# A nanobody against a conserved phage domain

A threonine on one of the target's helices sat at the heart of the starting interface, ringed by aromatic and aliphatic side chains from a nanobody. That target was a conserved phage C-terminal domain-containing protein from Periweissella fabaria, possibly just one domain of it. Every structure and every change in binding that we will look at came from prediction, with nothing measured.

The target sequence: MNSEQSTDRNQEACTQIITHLNAKTGRRYNPKAISTRKLLNARLQEGYQVEDFIKVIDTKVSHWLNDEKYNMYLRPGTLFGAKFDNYINENVSNSDKRNGSCSDEEVWYE

The starting nanobody: EVQLVESGGGTVQPGGSLRLSCEVSGTFSFIYRMGWDRQAPGKQRELVATITFTDEIKYADSVKGRFAISRDKDKNTVYLEMNNLKPEDTAVYYCDVDVYDIRRLTLVRSWGQGTQVTVSS

Structure prediction before any mutation:
Amino acid sequence: MNSEQSTDRNQEACTQIITHLNAKTGRRYNPKAISTRKLLNARLQEGYQVEDFIKVIDTKVSHWLNDEKYNMYLRPGTLFGAKFDNYINENVSNSDKRNGSCSDEEVWYE
Amino acid sequence: EVQLVESGGGTVQPGGSLRLSCEVSGTFSFIYRMGWDRQAPGKQRELVATITFTDEIKYADSVKGRFAISRDKDKNTVYLEMNNLKPEDTAVYYCDVDVYDIRRLTLVRSWGQGTQVTVSS
Repeated sequence: MNSEQSTDRNQEACTQIITHLNAKTGRRYNPKAISTRKLLNARLQEGYQVEDFIKVIDTKVSHWLNDEKYNMYLRPGTLFGAKFDNYINENVSNSDKRNGSCSDEEVWYE
Repeated sequence: EVQLVESGGGTVQPGGSLRLSCEVSGTFSFIYRMGWDRQAPGKQRELVATITFTDEIKYADSVKGRFAISRDKDKNTVYLEMNNLKPEDTAVYYCDVDVYDIRRLTLVRSWGQGTQVTVSS
């Protein structure tokens, strides 16, 4: 794949990912920000797909959006940095609300 | 500016089927979400179905199992297959979309002019 086509595909992917984050959080992160693009491009180079980023956003929004302490971490640097692989795997453990209710039971009843 | 062209409405008997389509054109970065709303005379506009750019689909309870939403990414077109139509489905059906506006860094919602669906008893 030539670099021009790869760059165009990554620009679209970055826009889709950050737009989804903004839609879910009500924030206005810039998909063209250099630091954001570097993070997303690094994860894309590692073989992750746009769908993987969407899953991480949805999972962490469900955990943190209404949490006064942790909502500040719904940002590109946190979500798409070094812990991205960890966050991808949290989705598996939180998919069953009954099995995950021990520590999350009060959040579930809010 | 975004332009929405709906088609496929009409009059059918109860139990009949219709297929609505809506083509999105104009200037935008990408289409985040496409969908259908409807408004019957004297009633509030209600959401019928939506589909996102990741193909996540949601339906209103009143149409679940009878209506199917789909899209063609290459044509920027959304479809609504309406089966087992009932008189209460009579309404003006509106295509709606959320498109990303890079200058505003936000989604901008637009609606079409609507297409009439009439289910006569």

Residues are numbered sequentially along each chain, with no antibody numbering scheme, and mutations always belong to the binder. Our threonine, Thr19, shared its helix with Thr15, Gln16, His20 and Ala23, and a target loop running from Arg28 to Pro31 lay nearby. Each variant was built from the best design so far, which we will call the working design, and was then compared with it.

## 1. Arg104 to Gly

The Arg104 to Gly variant was set against the working design, and its predicted binding was far inferior. This CDR3 arginine had only grazed the target's Arg28, yet without it no reliable pose emerged. So faint a contact does not explain the loss, though glycine may have loosened the loop.

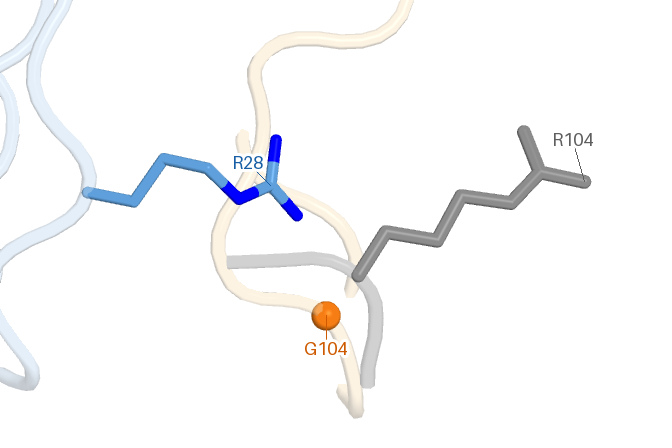
Arg104 to Gly near the target's Arg28, laid onto the earlier pose, with the old side chain gray, the new one orange and target residues blue. Here and below, any dashes link polar atoms that lie close in one sampled model; some don't hold up in repeat predictions, and the text doesn't count them.

## 2. Phe53 to Arg, Leu105 to Thr, Leu107 to His

For Phe53 to Arg, Leu105 to Thr and Leu107 to His together, the predicted outcome was a large loss. The original residues had rested on the target's Gln16, Asn30 and Thr19, respectively, and the variant could not be placed with confidence. Making all three hydrophobic side chains more polar probably cost packing, but we cannot single one out.

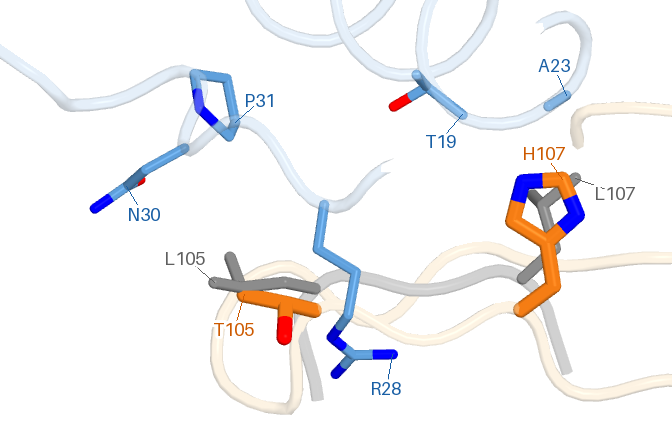
Leu105 to Thr and Leu107 to His on the earlier pose, with the target's Thr19, Asn30 and Pro31.

## 3. Tyr32 to Asp, Tyr100 to Phe, Leu105 to Asp

Versus the working design, the combination of Tyr32 to Asp, Tyr100 to Phe and Leu105 to Asp was predicted to bind far worse. Tyr32, in CDR1, had covered the target's Thr19, His20 and Ala23 and hydrogen-bonded to His20, while Tyr100 lay on Thr15 and Thr19, and Leu105 on Asn30. No convincing complex remained, perhaps because aspartates are costly to bury.

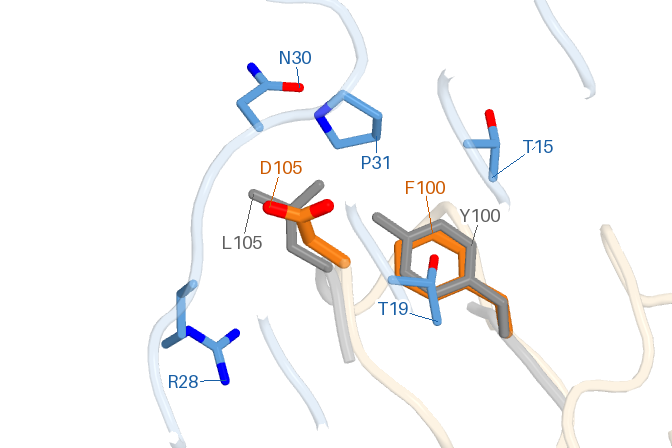
Leu105 to Asp and Tyr100 to Phe on the earlier pose, with the target's Thr15, Thr19 and Asn30.

## 4. Tyr32 to His, Tyr100 to Asn

With Tyr32 to His and Tyr100 to Asn swapped in, the nanobody ended up a much weaker predicted binder. Both tyrosines had leaned on the target's Thr19, and the pose became uncertain without them. Their replacements could still form hydrogen bonds, but may have offered that helix too little nonpolar surface.

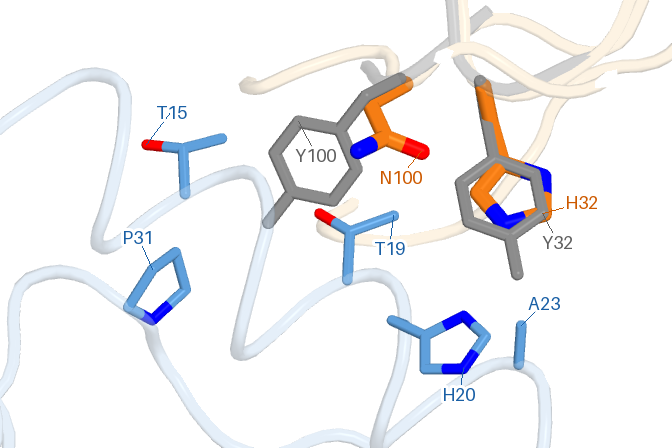
Tyr32 to His and Tyr100 to Asn on the earlier pose, with the target's Thr15, Thr19 and His20.

## 5. Tyr100 to Leu

Against the working design, Tyr100 to Leu was predicted to leave the nanobody a better binder. Tyrosine had pressed against the target's Thr15 and Thr19, whereas leucine merely brushed them, so added contact was not the explanation. A smaller, still hydrophobic side chain may have let its neighbors settle more comfortably. This variant became the working design.

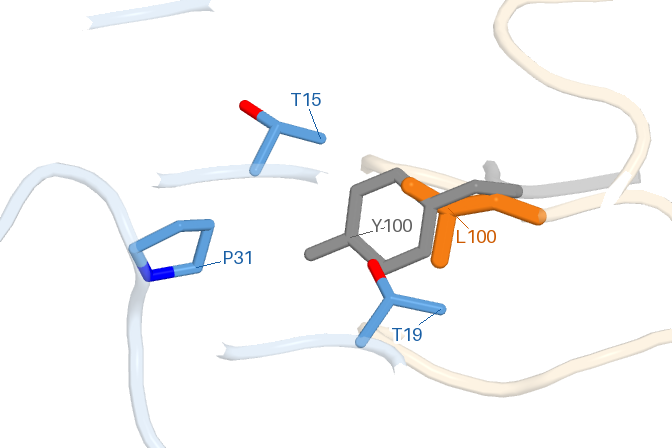
Tyr100 to Leu beside the target's Thr15, Thr19 and Pro31.

## 6. Leu105 to Pro

When Leu105 to Pro was set against the working design, its computed binding proved inferior. Leucine had by now been lying across the target's Arg28, Asn30 and Pro31, while proline only skimmed Asn22, Tyr29 and Pro31. Its short, rigid ring probably could not cover that loop, and leucine stayed.

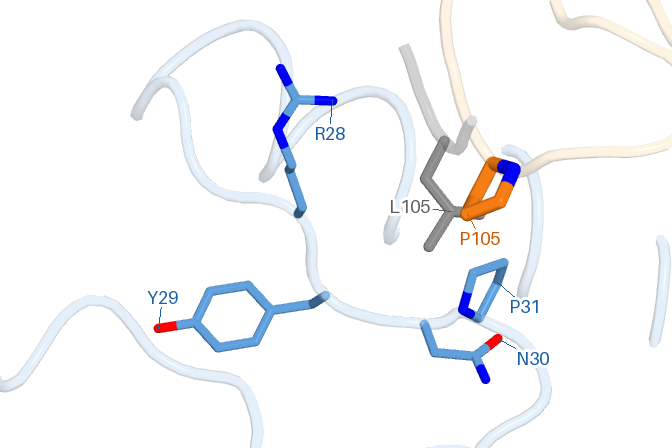
Leu105 to Pro at the target loop from Arg28 to Pro31.

## 7. Phe53 to Leu

The predicted outcome for Phe53 to Leu, with the working design as our reference, was a large loss. This CDR2 ring had lain against the target's Gln16, and leucine yielded no dependable pose. Hydrophobicity alone seemed insufficient here, suggesting that the ring's breadth or flatness mattered.

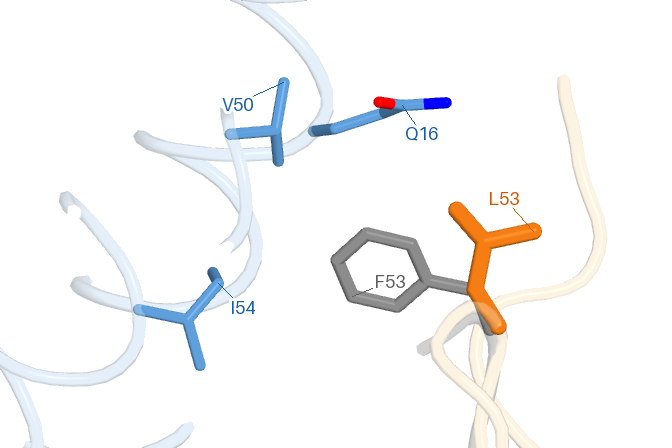
Phe53 to Leu on the earlier pose, with the target's Gln16, Val50 and Ile54.

## 8. Leu107 to Ile

Versus the working design, Leu107 to Ile bound far worse in the prediction. Leucine had sat on the target's Thr19, but its isomer left the docking unresolved. Isoleucine branches closer to the backbone, so this spot, or the conformation of CDR3, was probably sensitive to shape.

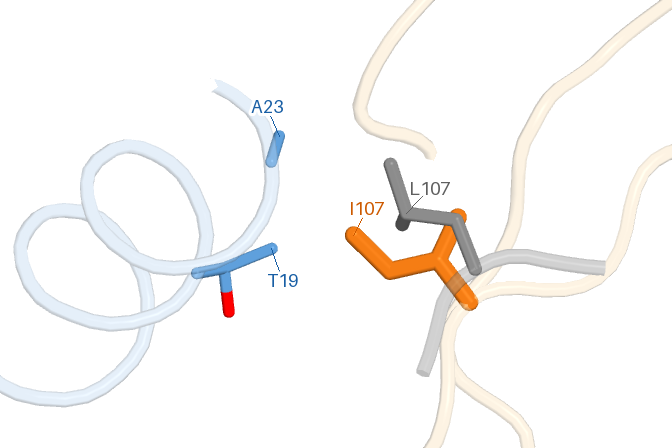
Leu107 to Ile on the earlier pose, with the target's Thr19 and Ala23.

## 9. Phe30 to Asp, Leu107 to Arg

Swapping in Phe30 to Asp and Leu107 to Arg gave a binder expected to be much weaker. Phe30 had covered the target's Gln16 and Thr19, Leu107 had also met Thr19, and now no trustworthy pose appeared. Either new charge could have been unwelcome beside that threonine's methyl group.

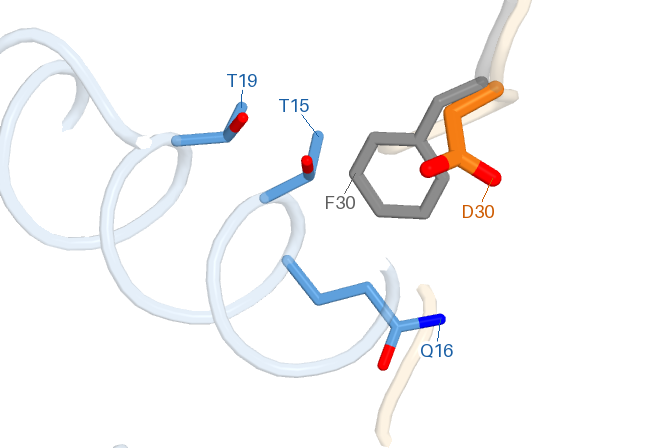
Phe30 to Asp on the earlier pose, with the target's Thr15, Gln16 and Thr19.

## 10. Tyr32 to Phe, Leu100 to Phe

Together, Tyr32 to Phe and Leu100 to Phe were predicted to leave a far poorer binder than the working design. Phe32 still covered the target's Thr19, His20 and Ala23, but lost the hydrogen bond to His20. Phe100 pressed on Thr15, which leucine had only brushed. The pose shifted, with Phe30 reaching the target's Thr15 and Leu105 trading Asn30 for Lys32. The missing hydroxyl or the added bulk could have been responsible.

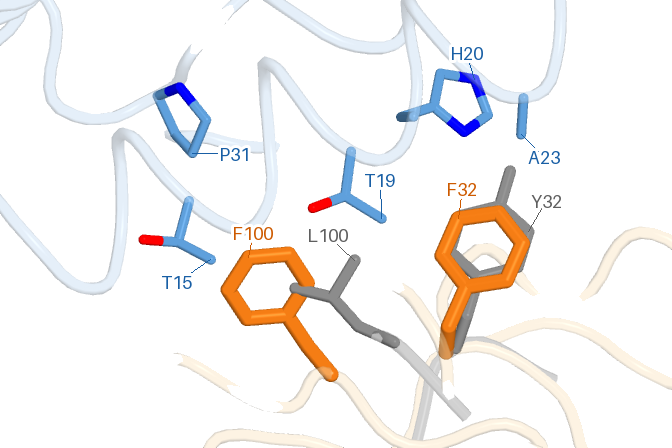
Tyr32 to Phe and Leu100 to Phe beside the target's Thr15, Thr19, His20 and Ala23.

## 11. Leu107 to Gln

Leu107 to Gln was set against the working design and came out far inferior in predicted binding. With an amide replacing the hydrocarbon that had met the target's Thr19, the nanobody found no secure placement. Taken with isoleucine, this suggested a need for both leucine's shape and its nonpolar character.

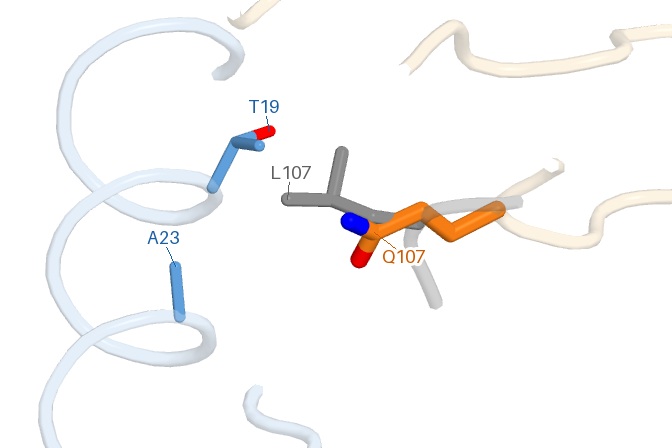
Leu107 to Gln on the earlier pose, with the target's Thr19 and Ala23.

## 12. Tyr32 to Phe, Ile102 to Leu, Leu107 to Trp

For Tyr32 to Phe, Ile102 to Leu and Leu107 to Trp, the computed outcome was a large loss. Ile102 had made only glancing contact with the target's Pro31, while Tyr32 had bonded to His20 and Leu107 had rested on Thr19. No credible pose survived. The lost hydroxyl and the bulky tryptophan were plausible causes, though neither was isolated.

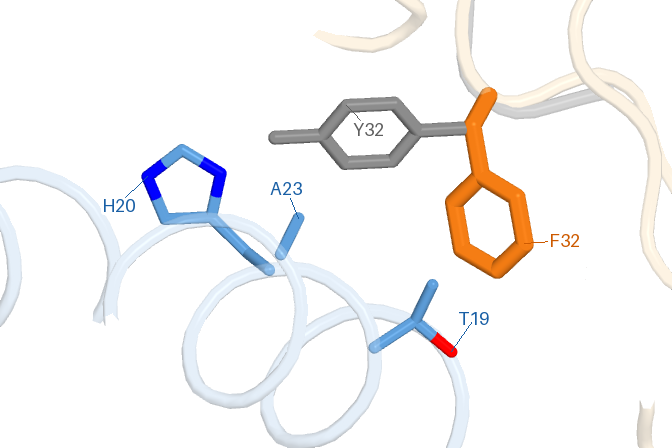
Tyr32 to Phe on the earlier pose, with the target's Thr19, His20 and Ala23.

## 13. Arg33 to Lys, Thr54 to Ile

Versus the working design, Arg33 to Lys with Thr54 to Ile was predicted to bind better. Arg33 had held no lasting contact, whereas lysine formed a salt bridge with the target's Glu106. The binder's position 54 still met the target's own Ile54, now with a more hydrophobic side chain. Either change could have helped, and both were carried forward.

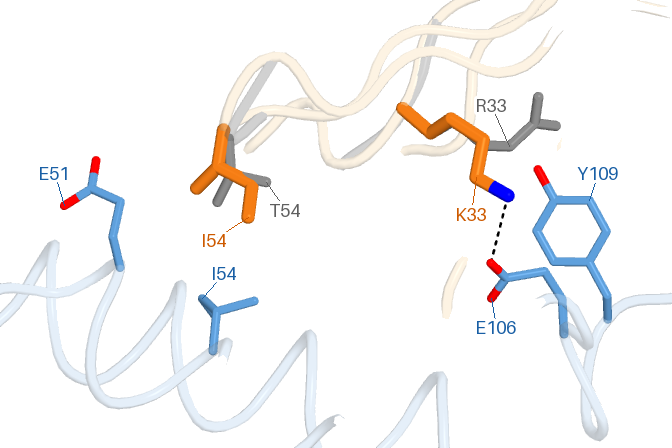
Thr54 to Ile and Arg33 to Lys with the target's Glu51, Ile54, Glu106 and Tyr109, the old binder laid onto the new pose.

## 14. Lys33 to Arg, Leu105 to Phe, Thr106 to Gly

With Lys33 to Arg, Leu105 to Phe and Thr106 to Gly swapped in, the nanobody ended up a stronger predicted binder. The restored arginine exchanged the salt bridge to the target's Glu106 for a hydrogen bond to Tyr109. Phe105 kept leucine's hold on the target's Arg28, Asn30 and Pro31 and added a backbone hydrogen bond to Asn22. Thr106 had leaned on the target's Arg28, while glycine made a backbone hydrogen bond to Glu110.

The pose moved as well. The binder's Arg104 gained a salt bridge to Glu110, its Phe30 reached Thr15, and its Ile54 reached Glu51, while Tyr32 left the target's Ala23 and Phe53 left His20. Glycine may have made room for the target's acidic tail, but the credit belonged to the set, which entered the working design whole.

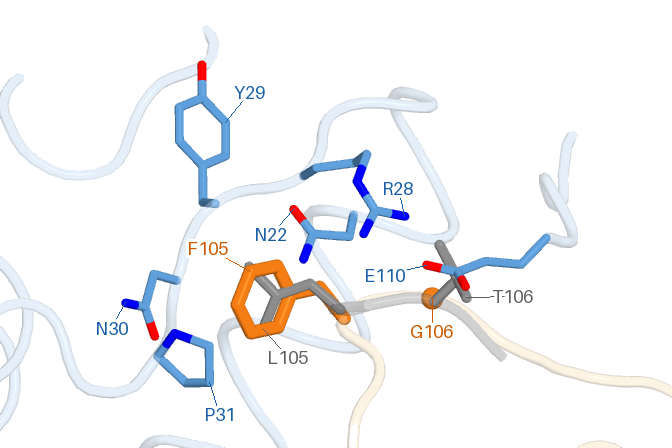
Leu105 to Phe and Thr106 to Gly with the target's Asn22, Arg28, Asn30, Pro31 and Glu110.

## 15. Tyr32 to Lys, Asp98 to Glu

Against the working design, Tyr32 to Lys with Asp98 to Glu was predicted to give a much poorer binder. Tyr32 had both touched and hydrogen-bonded the target's His20, and Asp98 had done the same with Tyr109. The variant had no well-defined pose. Lysine lacked the ring, and glutamate may have overshot its partner, so either could have been at fault.

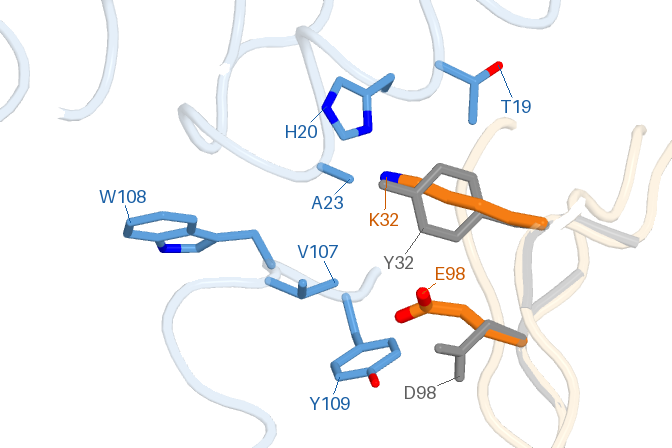
Tyr32 to Lys and Asp98 to Glu on the earlier pose, with the target's His20 and Tyr109.

## 16. Asp101 to Leu

Set against the working design, Asp101 to Leu showed superior predicted binding. Neither residue touched the target consistently, so contacts could not account for the gain. Removing a negative charge might have suited the acidic tail, or leucine might have steadied CDR3. The mutation was kept.

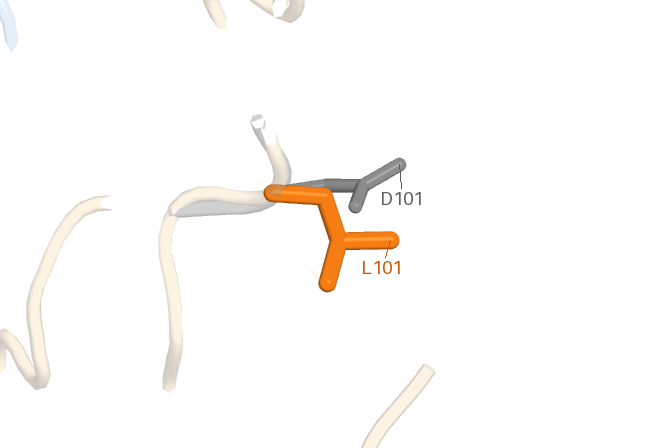
Asp101 to Leu, with no target residue close enough to be drawn.

## 17. Phe105 to Pro

For Phe105 to Pro, the predicted outcome relative to the working design was a large loss. Phenylalanine had covered the target's Arg28, Asn30 and Pro31, with backbone hydrogen bonds to Asn22 and Glu110, and proline kept no stable contact. Arg33, Leu100 and Arg104 also lost contacts, with the target's Tyr109, Thr19 and Glu110, respectively. Proline, short and lacking a backbone NH, probably disturbed both the packing and the loop's shape.

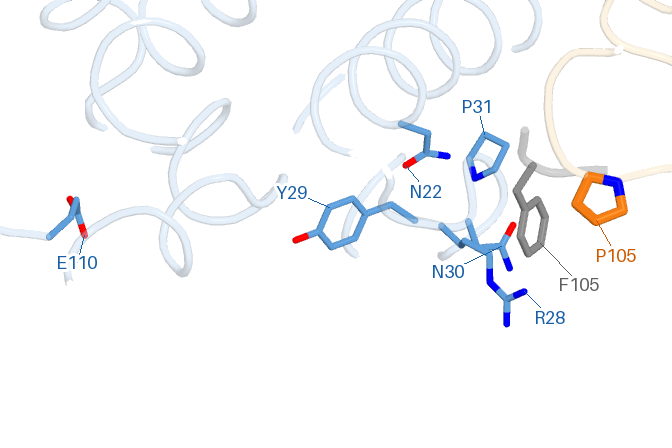
Phe105 to Pro with the target's Asn22, Arg28, Asn30, Pro31 and Glu110.

## 18. Phe53 to Gln

Versus the working design, Phe53 to Gln was expected to bind far worse. The ring had been spanning the target's Gln16 and Ile54, and glutamine produced no reliable complex. As with leucine, the replacement probably could not stand in for a broad aromatic face.

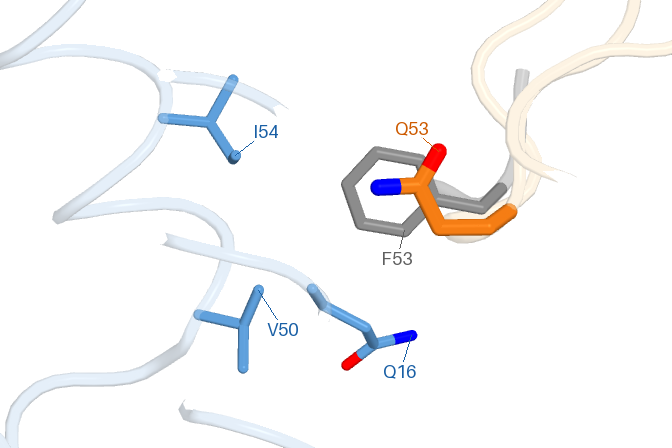
Phe53 to Gln on the earlier pose, with the target's Gln16, Val50 and Ile54.

## 19. Arg109 to Leu

Swapping in Arg109 to Leu left a much weaker binder in the prediction. The binder's arginine had lain against the target's Tyr109 and hydrogen-bonded to it, while leucine made no persistent contact. The pose shifted, Arg33 and Asp98 lost their own bonds to that tyrosine, and the binder's Ile54 slipped off Glu51. Arginine had apparently supported a shared polar network.

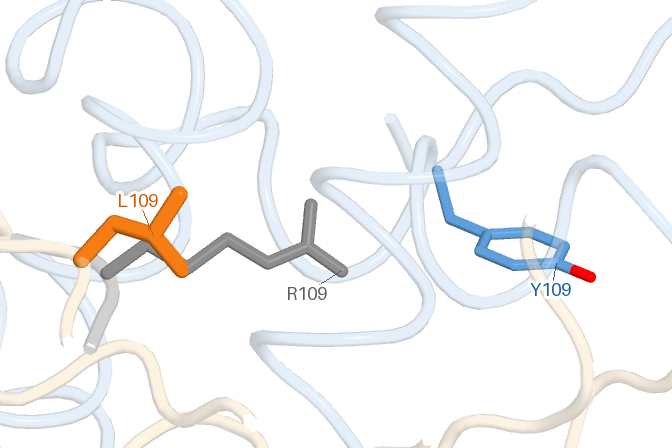
The binder's Arg109 to Leu beside the target's Tyr109.

## The resulting design

The best design overall was variant 16, with a confidently modelled interface and far better predicted binding than the start. It carried Thr54 to Ile, Tyr100 to Leu, Asp101 to Leu, Leu105 to Phe and Thr106 to Gly.

Its sequence: EVQLVESGGGTVQPGGSLRLSCEVSGTFSFIYRMGWDRQAPGKQRELVATITFIDEIKYADSVKGRFAISRDKDKNTVYLEMNNLKPEDTAVYYCDVDVLLIRRFGLVRSWGQGTQVTVSS

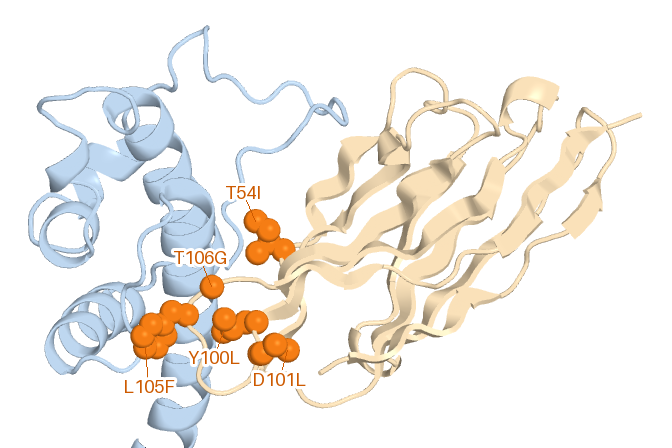
The whole final complex, with the target pale blue, the binder pale orange and side chains that differ from the start as orange spheres.

## What this target wants

Along the target's helix from Thr15 to Ala23, the predictions favored closely fitted, largely nonpolar side chains: Phe30, Phe53, Leu100 and Leu107, with Tyr32 bonding to His20. Beside them, the binder's Ile54 met the target's Glu51 and Ile54. The loop from Arg28 to Pro31 suited a large hydrophobic residue at binder position 105, with Phe105 and Gly106 leaving the backbone available for hydrogen bonds.

At the target's tail, the predictions favored polar partners. The binder's Arg33, Asp98 and Arg109 surrounded Tyr109, while its Arg104 and Lys58 paired with Glu110 and Glu105, although Lys58 was never varied. Away from direct contact, leucine was preferred to aspartate at binder position 101.

The predictions argued against proline at 105, glycine at 104, leucine at 109, and even conservative replacements of Phe53 or Leu107. Changing Tyr32 or putting charge on the helix face also fared badly, though only ever alongside other mutations. On this evidence, a binder should fit the helix with carefully shaped hydrophobic residues and meet the tail with hydrogen bonds and positive charge.